Nanobody substitutions at the interface with PqqD

The target was coenzyme PQQ synthesis protein D (PqqD) from Bacillaceae: METYIRQADLEAIEMEGSWVILNPNDYTVTKLNALGSVCWELLTKEQSVQSLTEQIQKDFEVSSEIVQNDITQFLGELMDAGLITK

The starting nanobody, numbered sequentially along its chain, was: QVQLQESGGGLVQPGGSLRLSCTASESTEAIYSVGWYRQISGKERELVARIYNSSFIADYSDSVKGRFTITRDNTKNTVYLQMNSLKRGDTAVYYCNAVKKPKYYDVDIWGQGTQVTVSS

Predicted starting complex, target first:
Amino acid sequence: METYIRQADLEAIEMEGSWVILNPNDYTVTKLNALGSVCWELLTKEQSVQSLTEQIQKDFEVSSEIVQNDITQFLGELMDAGLITK
Amino acid sequence: QVQLQESGGGLVQPGGSLRLSCTASESTEAIYSVGWYRQISGKERELVARIYNSSFIADYSDSVKGRFTITRDNTKNTVYLQMNSLKRGDTAVYYCNAVKKPKYYDVDIWGQGTQVTVSS
Repeated sequence: METYIRQADLEAIEMEGSWVILNPNDYTVTKLNALGSVCWELLTKEQSVQSLTEQIQKDFEVSSEIVQNDITQFLGELMDAGLITK
Repeated sequence: QVQLQESGGGLVQPGGSLRLSCTASESTEAIYSVGWYRQISGKERELVARIYNSSFIADYSDSVKGRFTITRDNTKNTVYLQMNSLKRGDTAVYYCNAVKKPKYYDVDIWGQGTQVTVSS
């Protein structure tokens, strides 16, 4: 089971429950929505797709299969952006 | 991650022309829009022109309408800003910006900027 954790060296600013992440290595600014921000907060510790899916389902009342697919794609995109690591 | 490389800045006389280029390091299919911003010394960064991926509609600030044209070449992953009839007030650092809009976040990707100086 693969786990992920957020990169330690990035600046992040929380604004009204939403996170904005500054990555000076590639000159990007990423503004997470509510679901993305919950994932980001949880990623202070190692998380799997399954553990994130379970937490998101508790918080947002969405179907398990859709959430799991969305989280899988989201984590891959954050990996590509250098915001999280395995 | 997509990286942006800007080129084409320089020194030009009033009334002259320059063409700025912004080349993306990867395919732009996931890119929602590409724009040019400028920062005039002592002022905040401002939008100059933006082109949208799905519609090819271009937006321009009032100060550049009729003088600047933004275009896109999908085969080269490049967006151009043609700047004609340049004025001293167009002197600024010009930045390329790309926006991606995945389902759970927006990403702004910036170039490092290219200096345009309009002076006699």

Every structure and outcome here was computed, and nothing was measured in a laboratory.

1. D106S, in the nanobody's CDR3, left predicted affinity about level, and the starting design remained the baseline. Aspartate and serine both made a backbone-to-backbone hydrogen bond with Lys31 in a target strand. Such a bond does not use the side chain, which probably explains why the charge was dispensable.

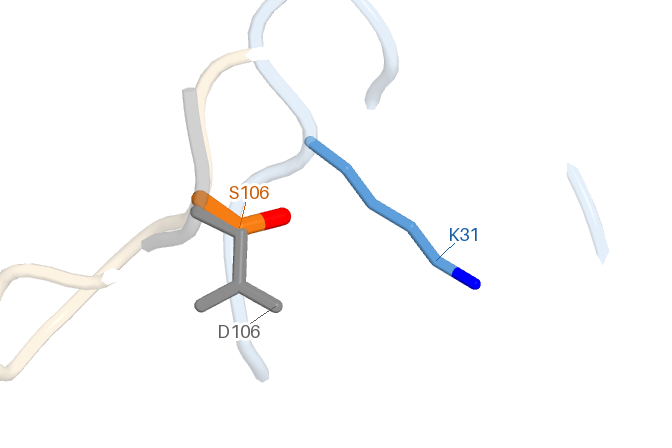
D106S beside target Lys31, with the old side chain gray, the new one orange and target residues blue. Throughout, dashed lines are the polar contacts of just the one model drawn; some don't hold up in repeat predictions, and the text doesn't count them.

2. Y105Q+I109V came out far behind in the prediction. In the baseline's CDR3, Tyr105 lay against target Thr30, Leu32, Phe74 and Glu77 and hydrogen-bonded to Glu77, while Ile109 rested on target Thr28. The mutant could not be placed reliably. Polar glutamine may have suited that largely hydrophobic patch poorly, though the shorter valine could have contributed.

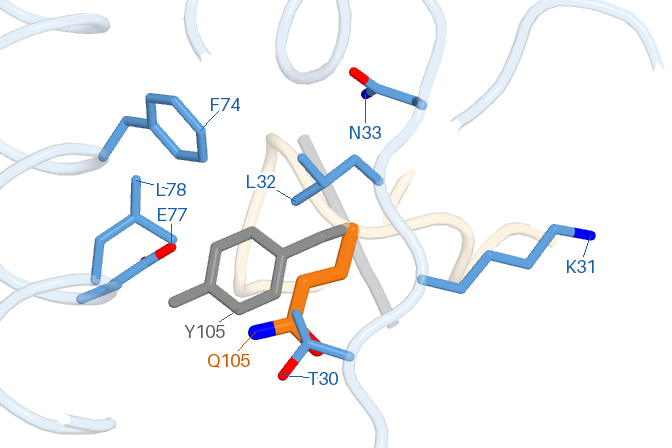
Y105Q with target Thr30, Leu32, Phe74 and Glu77.

3. P102G+Y105N+D108P+I109L was predicted to weaken binding greatly and gave no dependable complex. Binder Pro102 had only grazed target Glu77, but Asp108 had paired its backbone with target Val29. Proline lacks the amide hydrogen used in strand pairing, and asparagine is small and polar beside tyrosine, so either was a plausible culprit among the four substitutions.

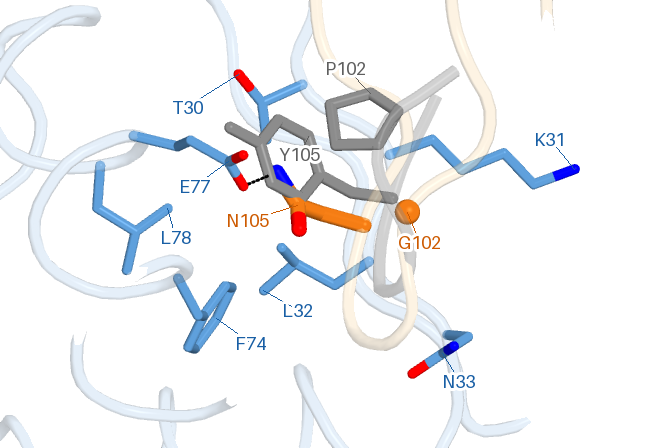
Y105N and P102G near target Leu32, Phe74 and Glu77.

4. K103R scored below the baseline. The nanobody's Lys103 had leaned on Asp70 in a target helix, formed a salt bridge with it, and made a backbone hydrogen bond to target Asn33. Arginine preserved the positive charge, but its placement was too uncertain to show what had changed.

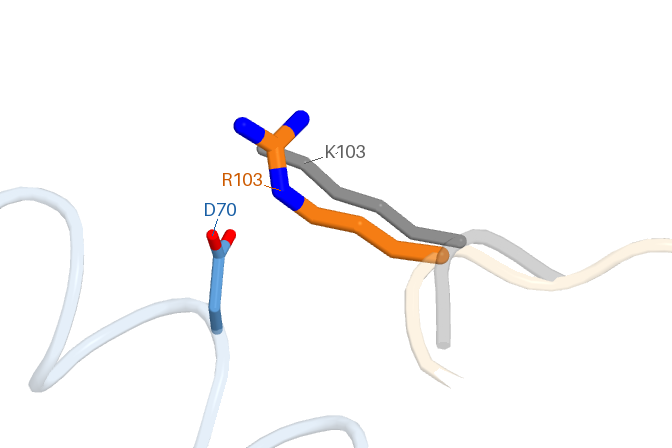
K103R beside target Asp70.

5. With P102R, predicted affinity rose sharply, and this mutant became the baseline. Like proline, the arginine made only glancing contact with target Glu77. Nearby, binder Tyr104 gained side-chain packing with target Gly36 and lost it with Asn33. These small shifts did not explain the gain, though a freer backbone or attraction to the acidic helix might have helped.

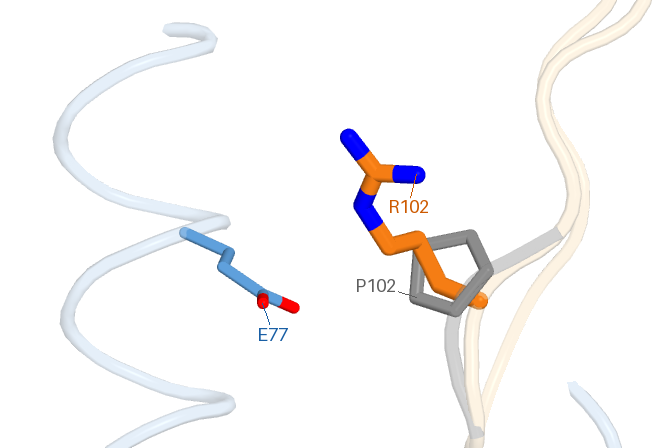
P102R beside target Glu77.

6. The predicted effect of Y104P+D106T was strongly negative, and no reliable binding arrangement emerged. Binder Tyr104 had paired its backbone with target Asn33, hydrogen-bonded to Asp70, and nestled against Leu35, Gly36, Asp70 and Phe74. Proline offers neither a ring of that reach nor a backbone hydrogen donor, making it the likelier cause, although D106T was not tested alone.

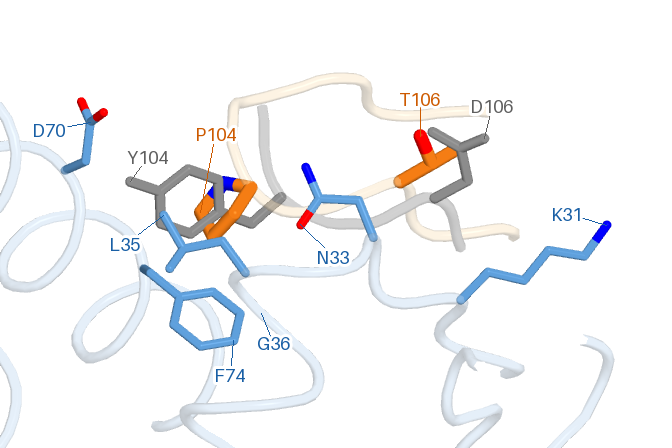
Y104P and D106T with target Lys31, Asn33, Leu35, Asp70 and Phe74.

7. Y104H+Y105F came out ahead in the prediction and was carried forward. Binder His104 kept the backbone pairing with target Asn33, the hydrogen bond to Asp70 and the contacts with Leu35 and Phe74. It left Gly36 but added packing and another hydrogen bond with Asn33, as a ring with two polar nitrogens can. Binder Phe105 gave up tyrosine's hydrogen bond to Glu77 and reached the target's hydrophobic Leu78. Either substitution, or both, could have supplied the gain.

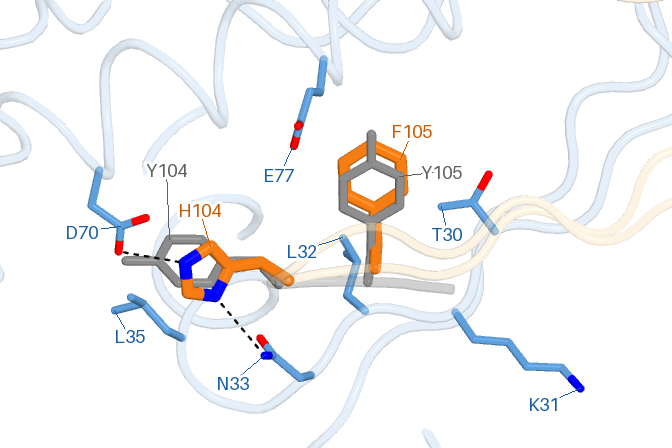
Y104H and Y105F with target Leu32, Asn33, Leu35, Asp70 and Glu77.

8. E29L+R102Y+F105M+D106S was predicted to strengthen binding and became the next baseline. Binder position 29, in CDR1, had no lasting target contact before or after. Tyr102 lay against target Glu77, as Arg102 had by then, and Ser106 kept the bond to Lys31. Met105 touched the same five target residues as phenylalanine: Thr30, Leu32, Phe74, Glu77 and Leu78. Flexible methionine may have fitted better between strand and helix, but the unchanged contacts singled out no substitution.

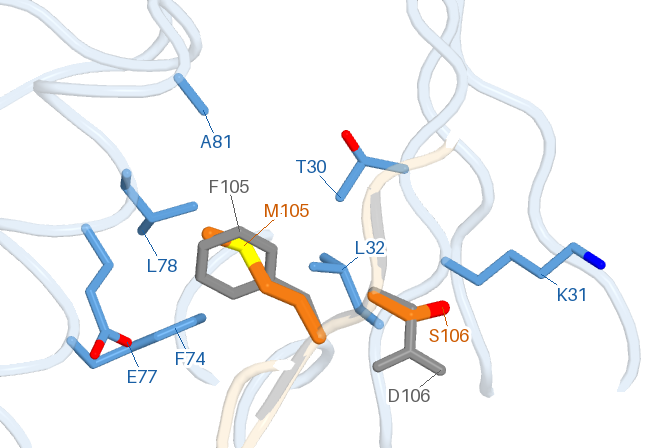
F105M and D106S with target Thr30, Lys31, Leu32, Phe74 and Leu78.

9. Predicted affinity fell with M105L. Leucine reached the same target residues, but binder Lys103 lost its backbone bond to Asn33 and its packing against Asp70, and His104 lost a hydrogen bond to Asn33. New contacts, from binder Gln1 to target Thr28 and Ala81 and from Tyr102 to Asp80, did not compensate. The branched side chain may have nudged the loop, suggesting that shape mattered here as well as hydrophobicity.

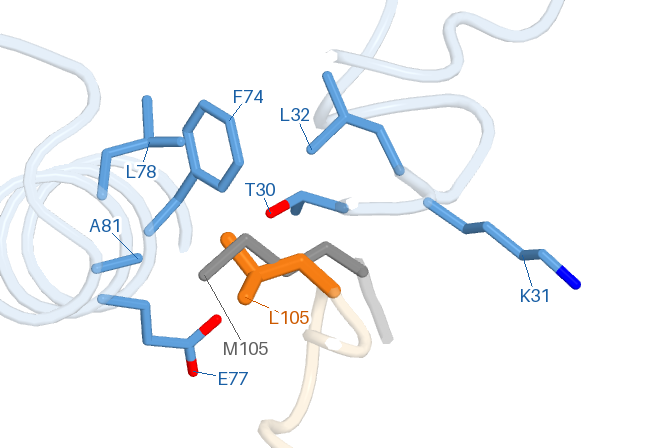
M105L among target Thr30, Leu32, Phe74, Glu77 and Leu78.

10. Y102N+K103Y+S106I+I109V scored below the baseline. Binder positions 102, 106 and 109 retained their contacts with target Glu77, Lys31 and Thr28, respectively. Tyr103 kept the backbone bond to Asn33 but lost both the packing and the salt bridge with Asp70. That was the most visible change, though it could not be separated from the other substitutions.

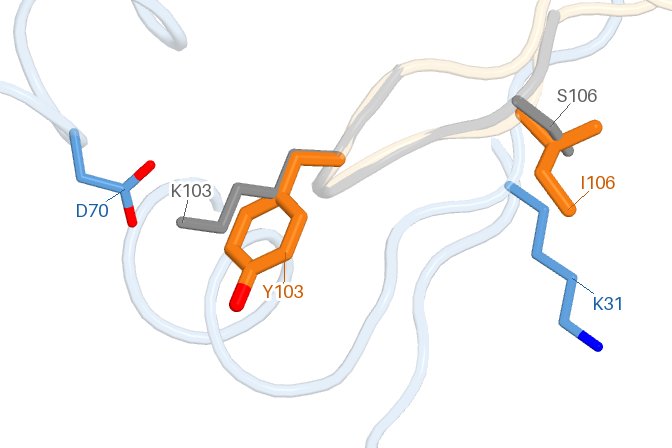
K103Y and S106I with target Lys31 and Asp70.

11. K103R, made on this later baseline, had an essentially neutral predicted effect and was not kept. Arginine held the backbone bond to target Asn33 while losing both interactions with Asp70. The salt bridge therefore seemed dispensable here, at least with a positive charge retained. Comparison with mutant 4 showed that a substitution's effect could depend on the surrounding sequence.

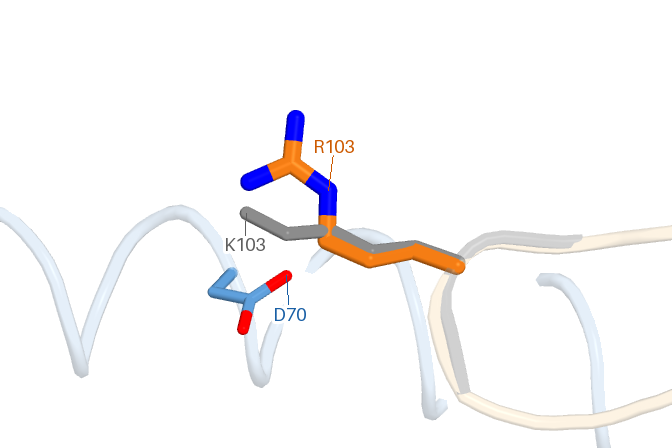
K103R beside target Asp70.

12. H104G+M105F fell far behind in the prediction. Binder Gly104 still bonded to target Asn33 through its backbone, but the contacts with Leu35, Asp70 and Phe74 vanished. Lys103 also lost its bond to Asn33 and its packing on Asp70, gaining a backbone bond to Glu77. Phe105 kept methionine's partners and added target Ala81, which binder Tyr102 also reached. Since phenylalanine had been accommodated in mutant 7, removing the histidine ring was probably the main cost.

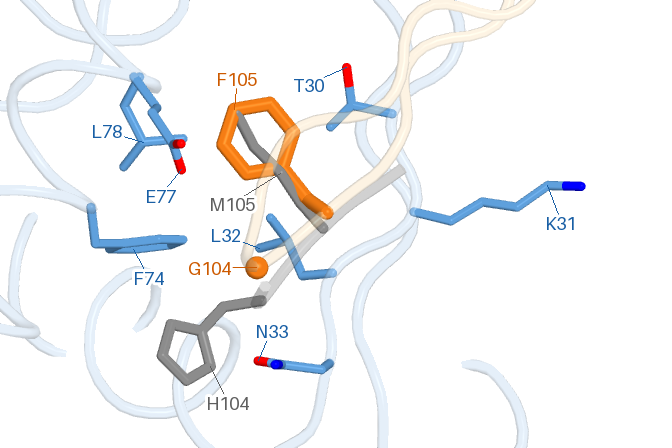
M105F and H104G with target Leu32, Asn33, Phe74 and Leu78.

13. S106I+V107E was predicted to weaken binding markedly. Binder Ile106 preserved the backbone bond to target Lys31. Val107 had sat against target Thr28 and Thr30, whereas glutamate only brushed those residues, Val29 and Ala81. A long, charged side chain probably fitted this spot less well than compact valine, although isoleucine, also present in mutant 10, may have shared the blame.

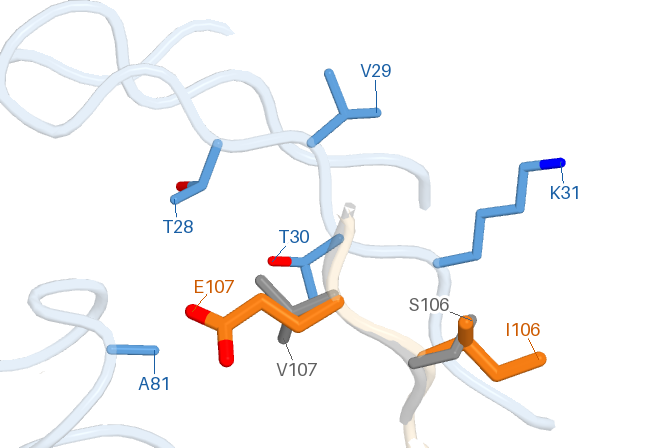
V107E and S106I with target Thr28, Thr30, Lys31 and Ala81.

14. With Y102S+S106G, predicted affinity dropped steeply. Binder Ser102 replaced tyrosine's packing against target Glu77 with a hydrogen bond, and Gly106 still paired with Lys31. The lost ring surface may have mattered, as may glycine's flexibility, which makes an extended strand costlier to hold. The contacts alone did not account for so large a drop.

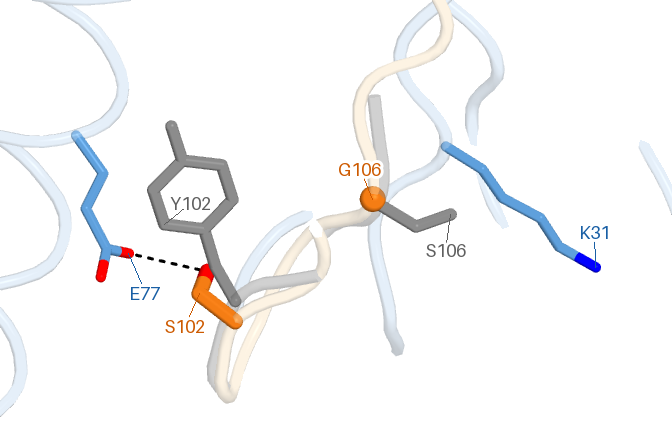
S106G and Y102S with target Lys31 and Glu77.

15. Y102I+S106N+V107T+D108P scored far below the baseline, with no trustworthy placement on the target. Three of these substitutions lay in the binder stretch that had run along target Thr28 to Lys31. As in mutant 3, proline at 108 could have broken the pairing with Val29, but it was never tested alone.

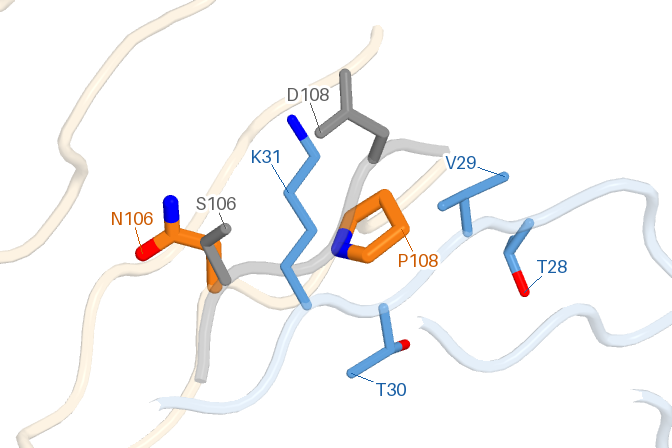
D108P and S106N along target Thr28, Val29, Thr30 and Lys31.

16. The predicted effect of Y102R+M105T+S106N+I109S was heavily negative, and the complex could not be modelled with confidence. Arginine at binder position 102 had been accommodated earlier. Threonine at 105 and serine at 109 put short, polar groups where hydrophobic side chains had met the target's Leu32 patch and Thr28, respectively, which made them likelier causes.

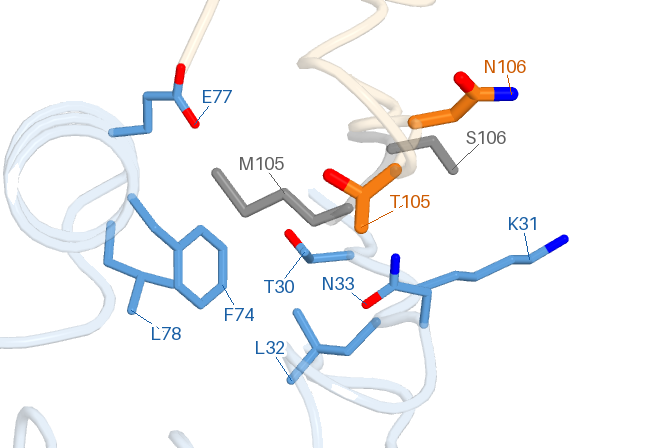
M105T and S106N, overlaid on the baseline's pose, with target Lys31, Leu32, Phe74 and Leu78.

The best design was mutant 8, which came out far ahead of the start in the prediction and had a confidently modelled interface. It carried E29L+P102Y+Y104H+Y105M+D106S, and its sequence was: QVQLQESGGGLVQPGGSLRLSCTASESTLAIYSVGWYRQISGKERELVARIYNSSFIADYSDSVKGRFTITRDNTKNTVYLQMNSLKRGDTAVYYCNAVKKYKHMSVDIWGQGTQVTVSS

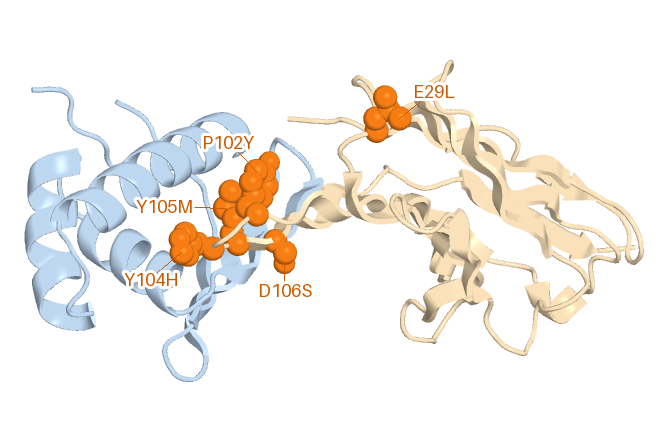
The final complex, with the target pale blue, the nanobody pale orange and side chains differing from the start as orange spheres.

The predictions favored a nanobody that extended the target's strand, with backbone bonds from binder positions 104, 106, 108 and 110 to target Asn33, Lys31, Val29 and Tyr27. Framework Gln112 added a hydrogen bond and packing at Tyr27. Along this stretch, the favored side chains were a hydrogen-bonding ring such as histidine at 104, facing target Asn33, Leu35, Asp70 and Phe74, and a sizeable hydrophobic group at 105, against Leu32, Phe74 and Leu78. There, methionine beat leucine in the prediction. Valine at 107 and isoleucine at 109 covered the target's threonines, and serine or aspartate served at 106.

At binder position 102, near target Glu77, arginine was predicted to do much better than proline, and tyrosine appeared in the best design. Lysine at 103, beside Asp70, was never bettered. The predictions argued against proline or glycine in the paired stretch, small or strongly polar residues at 105, and glutamate at 107, although each of those warnings came from combined substitutions.